A glutamate on an exposed strand, its acidic side chain ringed by residues of the starting nanobody, was the landmark of this site on a YugN family protein from Paenibacillus. Binding was never measured here: every structure and outcome came from a computational model.

Target sequence: MIIENSGLNGLKSELGYLDEAAEKAGFFRGQWEYTRATYDLKIEDSQSEDVYYLRVNTRAIEGKLENPHAVLIIEDVYIGLSTFPHGLDYETPIPKHVMDVANKGIQALYSALS

Starting nanobody: QVQLQESGGGLVQPGGSLRLSCAASGSVSNIHAMGWYRQTPGNQRELVATIFSNGYTNYADSLKGRFTISRENAENTVYLQMNSLKPEDTAIYYCKYILYVTRALLEDYWGQGTQVTVSS

The predicted pose of the binder on its target:
């Protein structure tokens, strides 16, 4: 599921500060290449034993990811159900209590960048 | 409020040189990077060069060696030295400053642009 009004979309930060803010908010850097990075927050649903990931997708708009001063833009924010063996299902409806945790994670990241 | 003004554009013959400058109004202490972009009609703005506050520079691959970005120690002025100019370098040149607006968030500020025309 795309979170269109996250308040994160379009924000810009340097790679070093974004890594630091993401870590403080409980995210970890999942994937990266020369120009793209993802930051993931793991959300465990104690009721169903399902696992969700809140994913923040970024792209370098100045410099490349080998440079800690590269400028990244947040393009998209997604939440998906983790699927075996590995993957995310973006189509399954997200439970309200999972979405509440996701929204708190979004606010924590925004606050750490502010 | 940051306002940027480019200067140094104009008409030059092929093989000639120009030096562009861009000055920011007021005192600007939160600069992360300064850069130059260019645009031809019907095309997107393309990177020319960026200089970061730590002195690191980044150039478009096709322009490296002919163009040099530099800044004044006062941090309000960025320059683009353009040598060996070709007709293909004809474009509007924009300066861009990237400033911190919080501890970690950045925003872009653009100048009005200056025309560079390379023609015999």
């Amino acid at each position: 599921m795309i979170i269109e009004n996250s308040g994160l979309n379009g924000l810009k930060s340097e790679l070093g500060y974004l890594d630091e803010a993401a870590e403080k908010a409980g995210f970890f850097r999942g994937q990266w290449e020369y120009t793209r990075a993802t930051y993931d927050l793991k959300i465990e649903d104690s009721q169903s034993e399902d696992v969700y990931y809140l994913r923040v997708n970024t792209r370098a708009i100045e410099g490349k990811l080998e440079n800690p001063h590269a400028v990244l833009i947040i393009e998209d924010v997604y939440i998906g159900l983790s699927t075996f063996p590995h993957g995310l299902d973006y189509e399954t409806p997200i439970p309200k209590h999972v979405m509440d945790v996701a929204n708190k994670g979004i606010q924590a990241l925004y606050s750490a960048l502010s | 409020q940051v306002q940027l003004q480019e200067s140094g554009g104009g008409l030059v013959q092929p093989g000639g040189s120009l030096r562009l400058s861009c000055a920011a109004s007021g005192s600007v202490s939160n600069i992360h990077a300064m850069g130059w972009y260019r645009q031809t009609p019907g095309n997107q703005r393309e990177l020319v060069a960026t200089i970061f506050s730590n002195g690191y520079t980044n150039y478009a691959d096709s322009l490296k060696g002919r163009f040099t970005i530099s800044r004044e120690n006062a941090e309000n002025t960025v320059y683009l030295q353009m040598n060996s100019l070709k007709p293909e370098d004809t474009a509007i040149y924009y300066c861009k400053y990237i400033l911190y607006v919080t501890r970690a968030l950045l925003e872009d500020y653009w100048g009005q642009g200056t025309q560079v025309t390379v023609s015999s």

Residues are numbered sequentially along each chain, not by an antibody scheme, and all mutations were in the binder. That glutamate, the target's Glu62, met the binder's Tyr37, Thr50, Phe52, Lys96 and Ile98. The binder's CDR1 and CDR2 loops lay against the target loop carrying His69, while CDR3 ran along the target strand from Leu11 to Glu14 and reached the helical residues Tyr17 and Leu113.

## Variant 1: positions 53 and 100

The first mutations were serine 53 to arginine in CDR2 and tyrosine 100 to phenylalanine in CDR3. Ser53 had no lasting contact, while Tyr100 hydrogen-bonded to the target's Glu14 and rested against Tyr17.

The pair gave a predicted gain and became the current lead. Arg53 formed a salt bridge with Glu14, and Phe100 stayed against Tyr17. A charged partner may have suited Glu14 better than a hydroxyl, though neither mutation was tested alone.

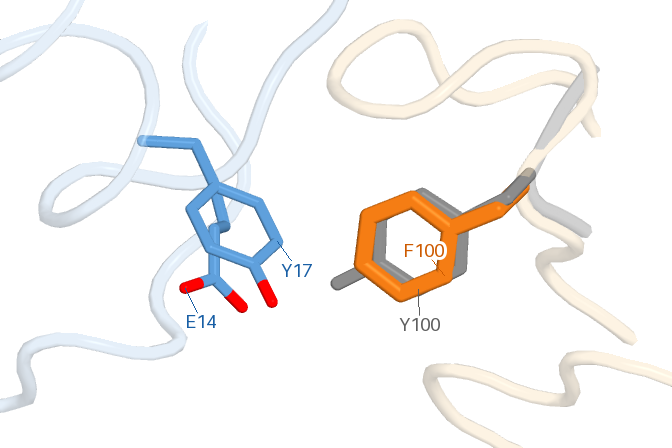
Tyrosine 100 to phenylalanine beside the target's Glu14 and Tyr17, with the old side chain gray, the new one orange and target residues blue. Each close-up shows one of several predicted models, with close polar atoms joined by dashes; the description keeps to bonds found in a majority of the models.

## Variant 2: positions 102 and 105

In CDR3, threonine 102 went to valine and leucine 105 to lysine. Thr102 had hydrogen-bonded to the target's Leu113 backbone and touched Ser114; Leu105 had lain against Leu11 and Leu113.

A large predicted loss followed, and the lead stood. Both new residues kept the same neighbours, but valine lacked the hydroxyl for the hydrogen bond, and lysine brought a charge beside nonpolar leucines. Either could have been costly.

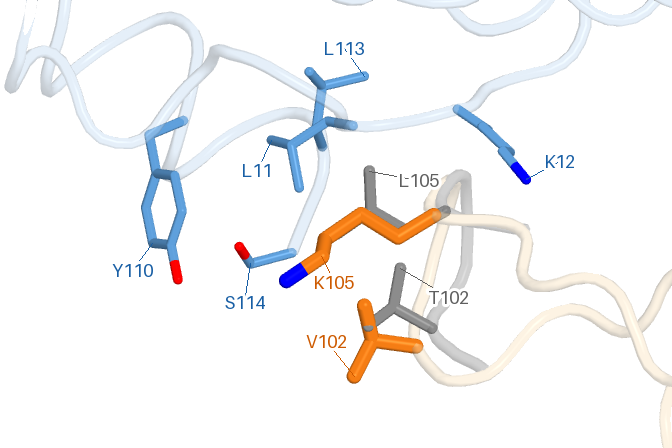
Leucine 105 to lysine and threonine 102 to valine, with the target's Leu11, Leu113 and Ser114.

## Variant 3: position 106

Leucine 106 to aspartate changed a CDR3 residue that paired backbone to backbone with the target's Lys12 and nestled against Lys12, Ser13, Glu14 and Val71.

By the model, this variant was far less likely to bind, and it could not be placed reliably on the target. A carboxylate probably fitted poorly between nonpolar Val71 and acidic Glu14.

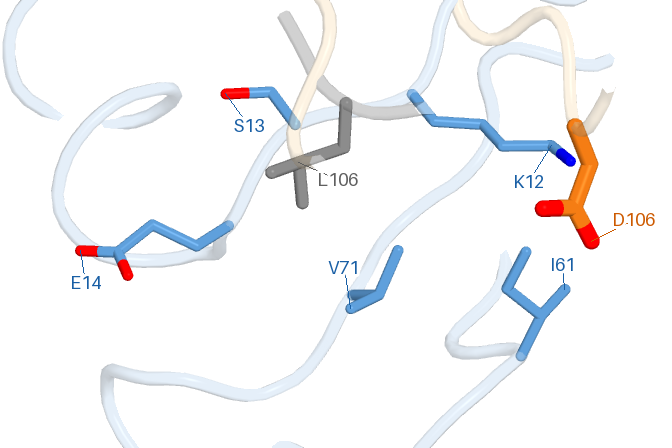
Leucine 106 to aspartate, laid onto the earlier design's pose, near the target's Lys12, Glu14 and Val71.

## Variant 4: position 96

Lysine 96 to tyrosine replaced the CDR3 residue that formed a salt bridge with the target's Glu62.

The result was a predicted loss, so Lys96 stayed. Tyrosine leaned on Glu62 and hydrogen-bonded to it, but a neutral hydroxyl apparently could not replace a positive charge.

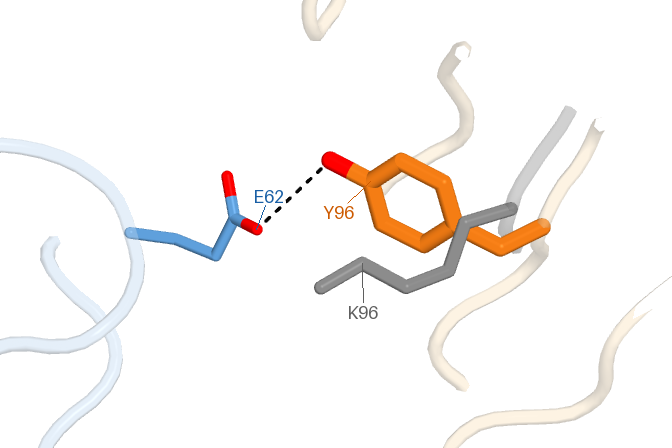
Lysine 96 to tyrosine beside the target's Glu62.

## Variant 5: positions 52 and 98

This variant combined phenylalanine 52 to lysine in CDR2 with isoleucine 98 to valine in CDR3. Phe52 had covered the target's Glu62, Gly63 and His69, and Ile98 had touched Glu62.

The model judged it less likely to bind than the current lead. Lys52 made a salt bridge with Glu62, but Val98 lost touch, as did the binder's His32 with His69, and Tyr37 lost its hydrogen bond to Glu62. The added charge seemingly did not repay the lost packing.

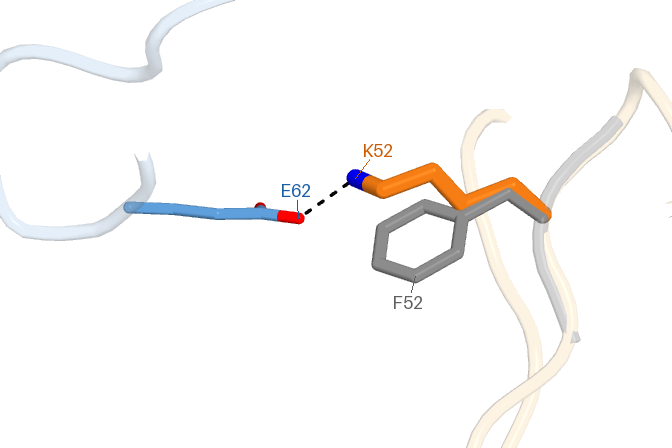
Phenylalanine 52 to lysine near the target's Glu62, with the old binder laid onto the new pose.

## Variant 6: position 106

Leucine 106 to proline altered the residue that bonded to the target's Lys12 backbone and reached across to Val71.

The predicted loss was large, and no dependable binding arrangement emerged. Proline has no backbone NH and restricts the chain's shape, so it probably disrupted the strand pairing as well as removing leucine's bulk.

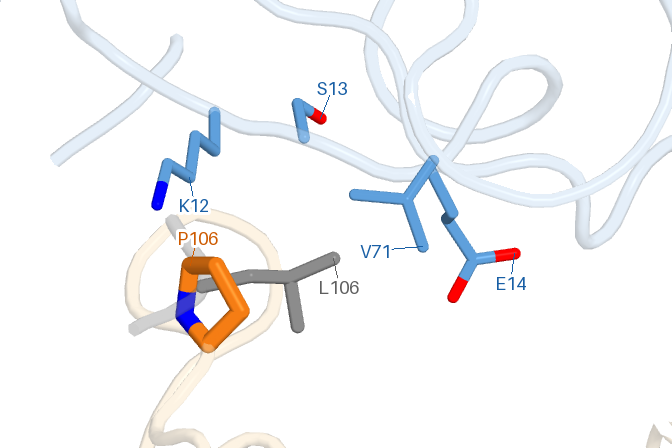
Leucine 106 to proline, with the target's Lys12, Ser13, Glu14 and Val71.

## Variant 7: positions 98 and 103

Next came isoleucine 98 to threonine and arginine 103 to isoleucine. Ile98 had touched the target's Glu62. Arg103, although near the like charge of Lys24, had hydrogen-bonded to the backbone of Ser111, Ala112 and Ser114.

Together they made binding much less likely, by the model. Thr98 had no persistent contact, and Ile103 only grazed the target. Arginine can donate hydrogen bonds to the free carbonyls at a helix end, and losing these may explain part of the drop.

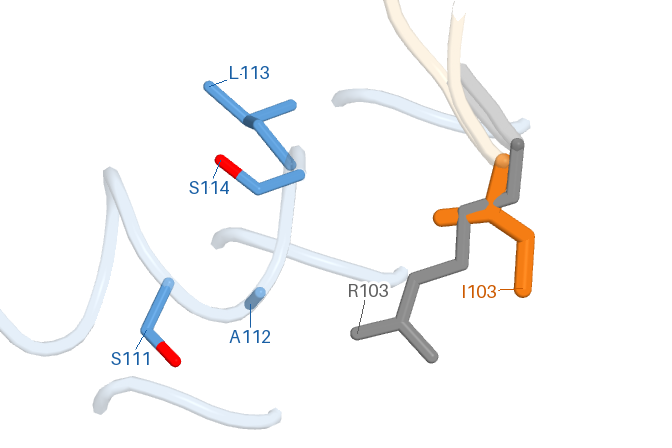
Arginine 103 to isoleucine beside the target's Ser111, Ala112, Leu113 and Ser114.

## Variant 8: positions 56 and 96

Tyrosine 56 to phenylalanine in CDR2 accompanied lysine 96 to serine. Tyr56 had rested on the target's Asn67, and Lys96 had paired with Glu62.

This was a predicted loss, leaving the lead unchanged. Phe56 only brushed Asn67, and Ser96 fell short of the target. Losing the salt bridge was a plausible cause, as in variant 4, though position 56 may have contributed.

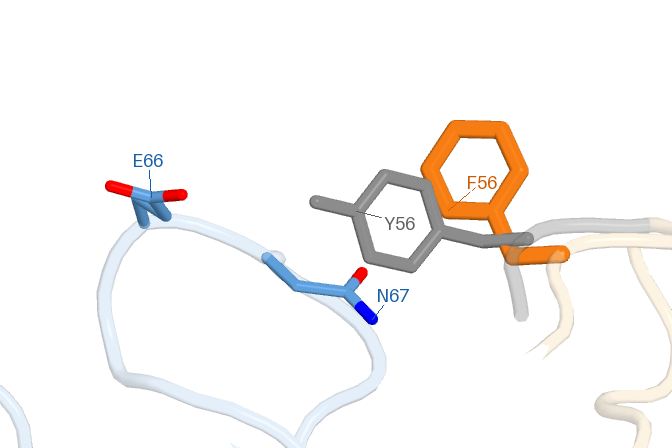
Tyrosine 56 to phenylalanine near the target's Glu66 and Asn67.

## Variant 9: positions 54 and 106

Asparagine 54 to leucine in CDR2 came with leucine 106 to valine. Asn54 had touched and hydrogen-bonded to the target's His69; Leu106 had lain along Lys12 to Glu14 and against Val71.

The variant was less likely to bind, by the model. Leu54 touched His69 without the hydrogen bond. Val106 kept the backbone pairing and Val71 contact but no longer reached Ser13 or Glu14. Staying nonpolar at 106 may have limited the damage.

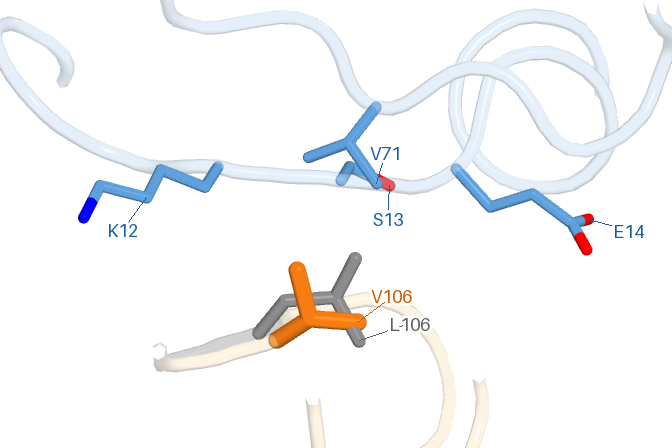
Leucine 106 to valine, with the target's Lys12, Ser13, Glu14 and Val71.

## Variant 10: position 52

Phenylalanine 52 to tyrosine added a hydroxyl to the ring lying on the target's Glu62, Gly63 and His69.

The model predicted a loss, and Phe52 was kept. Tyr52 touched only Glu62, and the binder's Tyr56 came away from Asn67. The hydroxyl may have lacked room, shifting CDR2 against the target loop.

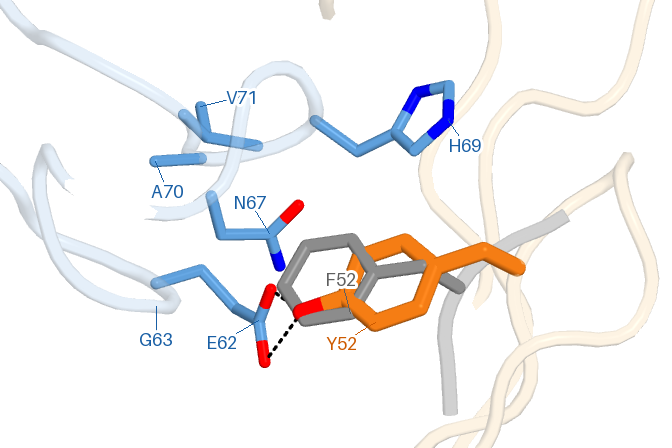
Phenylalanine 52 to tyrosine, with the target's Glu62, Gly63, Asn67 and His69.

## Variant 11: positions 58 and 98

Here the mutations were asparagine 58 to aspartate in CDR2 and isoleucine 98 to tyrosine. Asn58 had just skimmed the target's Gly63, and Ile98 had rested on Glu62.

With a predicted gain, this variant became the current lead. Tyr98 lay against Glu62 and Val71 and hydrogen-bonded to Glu62, while Asp58 lightly touched Gly63 and Lys64. A ring with a polar tip suits such a mixed surface, but an acid near Lys64 could also have helped.

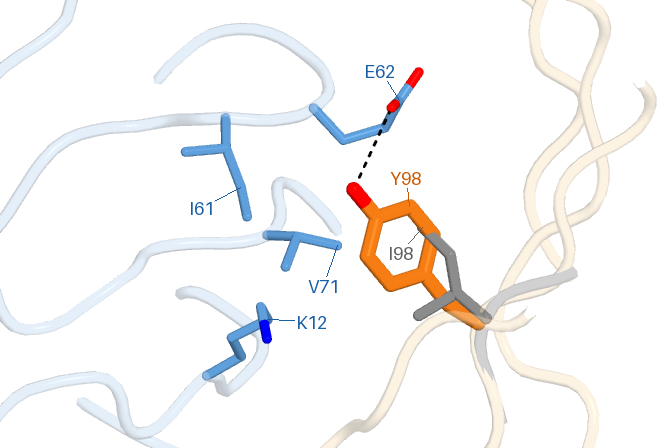
Isoleucine 98 to tyrosine beside the target's Glu62 and Val71.

## Variant 12: positions 53 and 108

Arginine 53 to threonine was paired with aspartate 108 to glutamate in CDR3. Arg53 had formed a salt bridge with the target's Glu14 and a hydrogen bond with His69; Asp108 had a salt bridge with Lys12.

A predicted loss ruled the pair out. Thr53 made no regular contact, Glu108 scarcely reached Lys12, and the binder's Tyr98 lost its hydrogen bond to Glu62. Glutamate kept the charge at 108, but its extra length may have misplaced it.

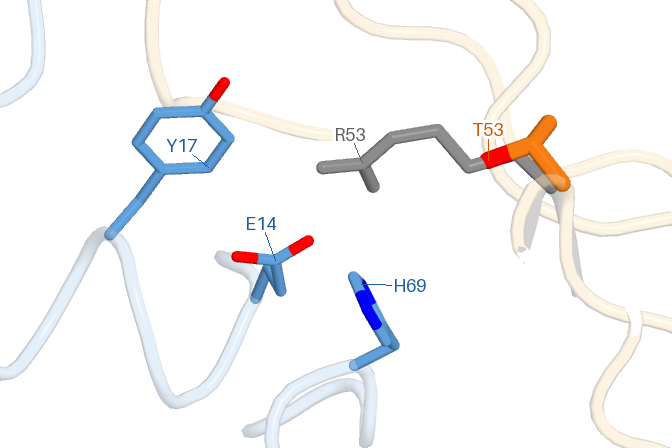
Arginine 53 to threonine near the target's Glu14, Tyr17 and His69.

## Variant 13: positions 54 and 98

Asparagine 54 to aspartate was tried with tyrosine 98 to isoleucine. Asn54 had bonded to the target's His69, and Tyr98 had engaged Glu62 and Val71.

Binding became less likely, by the model. Asp54 preserved the His69 contacts, whereas Ile98 lost Val71 and the hydrogen bond to Glu62. That pointed toward position 98, although the new charge at 54 could not be excluded.

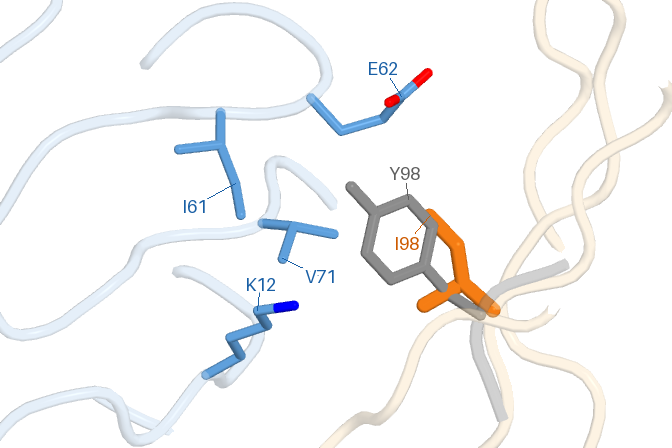
Tyrosine 98 to isoleucine beside the target's Glu62 and Val71.

## Variant 14: positions 98 and 106

Tyrosine 98 to valine and leucine 106 to alanine shortened two side chains that lay on the target's Val71. Tyr98 had also bonded to Glu62, and Leu106 to the Lys12 backbone.

The outcome was a large predicted loss. Val98 touched only Glu62, and Ala106 only Lys12, without the backbone pairing. The binder's Phe100 moved from Tyr17 to Ser13 and Val71, suggesting that CDR3 had slumped into the vacated space.

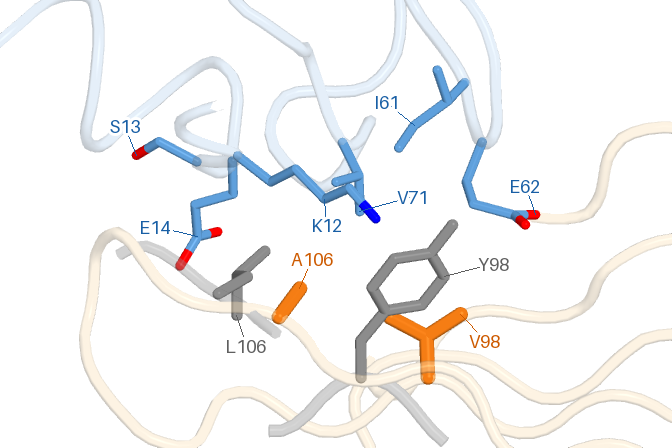
Leucine 106 to alanine and tyrosine 98 to valine, with the target's Lys12, Glu62 and Val71.

## Variant 15: positions 53 and 104

Arginine 53 to alanine came with alanine 104 to leucine in CDR3. Arg53 had engaged the target's Glu14 and His69. Ala104 had bonded through its backbone to Ser13 and sat against Tyr17 and Leu113.

Compared with the current lead, this was a predicted loss. Ala53 lost its hold on the target, while Leu104 made the same contacts as alanine. Removing arginine was the more visible change, but crowding at 104 remained possible.

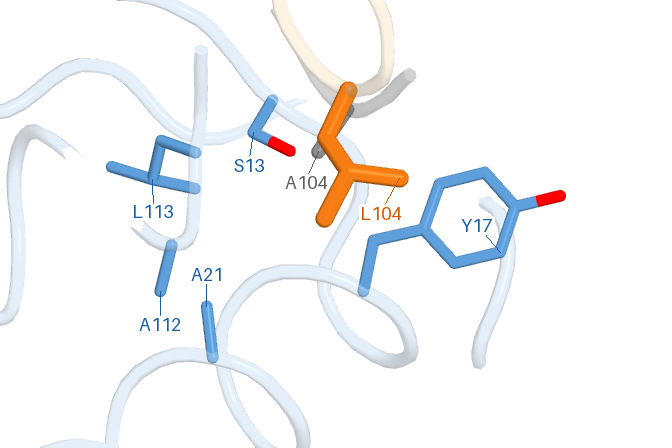
Alanine 104 to leucine, with the target's Ser13, Tyr17 and Leu113.

## Variant 16: positions 53 and 106

The mutations were arginine 53 to serine and leucine 106 to asparagine. Arg53 had bonded to the target's Glu14 and His69, and Leu106 had lain on Lys12, Ser13 and Val71.

The model found this variant far less likely to bind. Ser53 bonded only to His69, and Asn106 hardly touched the target, losing the backbone pairing. Nearby, the binder's Phe100 left Tyr17. Asparagine is close to leucine in size, so its polarity may have unseated CDR3, compounding the lost salt bridge.

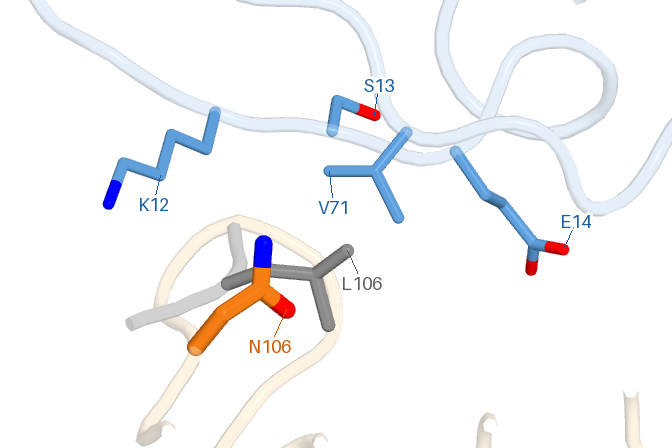
Leucine 106 to asparagine, with the target's Lys12, Ser13, Glu14 and Val71.

## Variant 17: position 32

Histidine 32 to arginine changed a CDR1 residue that touched the target's Glu14 and His69 and hydrogen-bonded to the His69 backbone.

This single mutation brought a predicted gain and was kept. Arg32 lay against Glu14 and took over the salt bridge from Arg53, while the binder's Asn54 gained hydrogen bonds to Asn67 and, through the backbone, His69. Position 32 may simply have offered a better approach to Glu14.

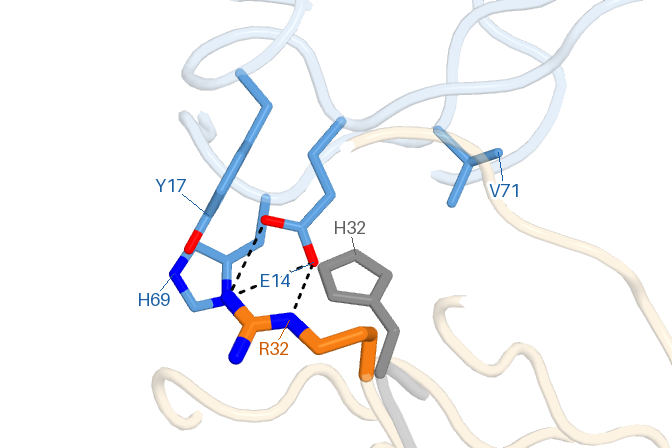
Histidine 32 to arginine near the target's Glu14 and His69.

## What the predictions favor

Variant 17 was the best design overall, a large predicted gain over the start. It carried Arg32, Arg53, Asp58, Tyr98 and Phe100, with Asp58 now forming a salt bridge to the target's Lys64.

Final nanobody: QVQLQESGGGLVQPGGSLRLSCAASGSVSNIRAMGWYRQTPGNQRELVATIFRNGYTDYADSLKGRFTISRENAENTVYLQMNSLKPEDTAIYYCKYYLFVTRALLEDYWGQGTQVTVSS

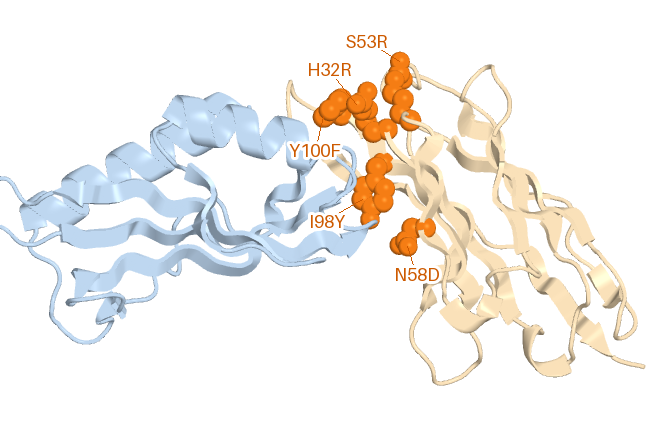
The final complex, with the target pale blue, the binder pale orange and side chains that differ from the start as orange spheres.

In single mutations, the predictions favored leucine at binder position 106, covering the target's Val71 and pairing with the Lys12 backbone; lysine at 96, balancing Glu62; phenylalanine at 52, against the Glu62 to His69 stretch; and arginine at 32, facing Glu14.

Paired mutations gave less certain support to Tyr98 across Glu62 and Val71, Leu105 against the target's leucines, Thr102 and Arg103 as hydrogen-bond donors at the helix end, and Asp108 opposite Lys12. The model disfavored neutral residues at 96, a hydroxyl on the ring at 52 and, above all, variants with a polar, very small or proline residue at 106.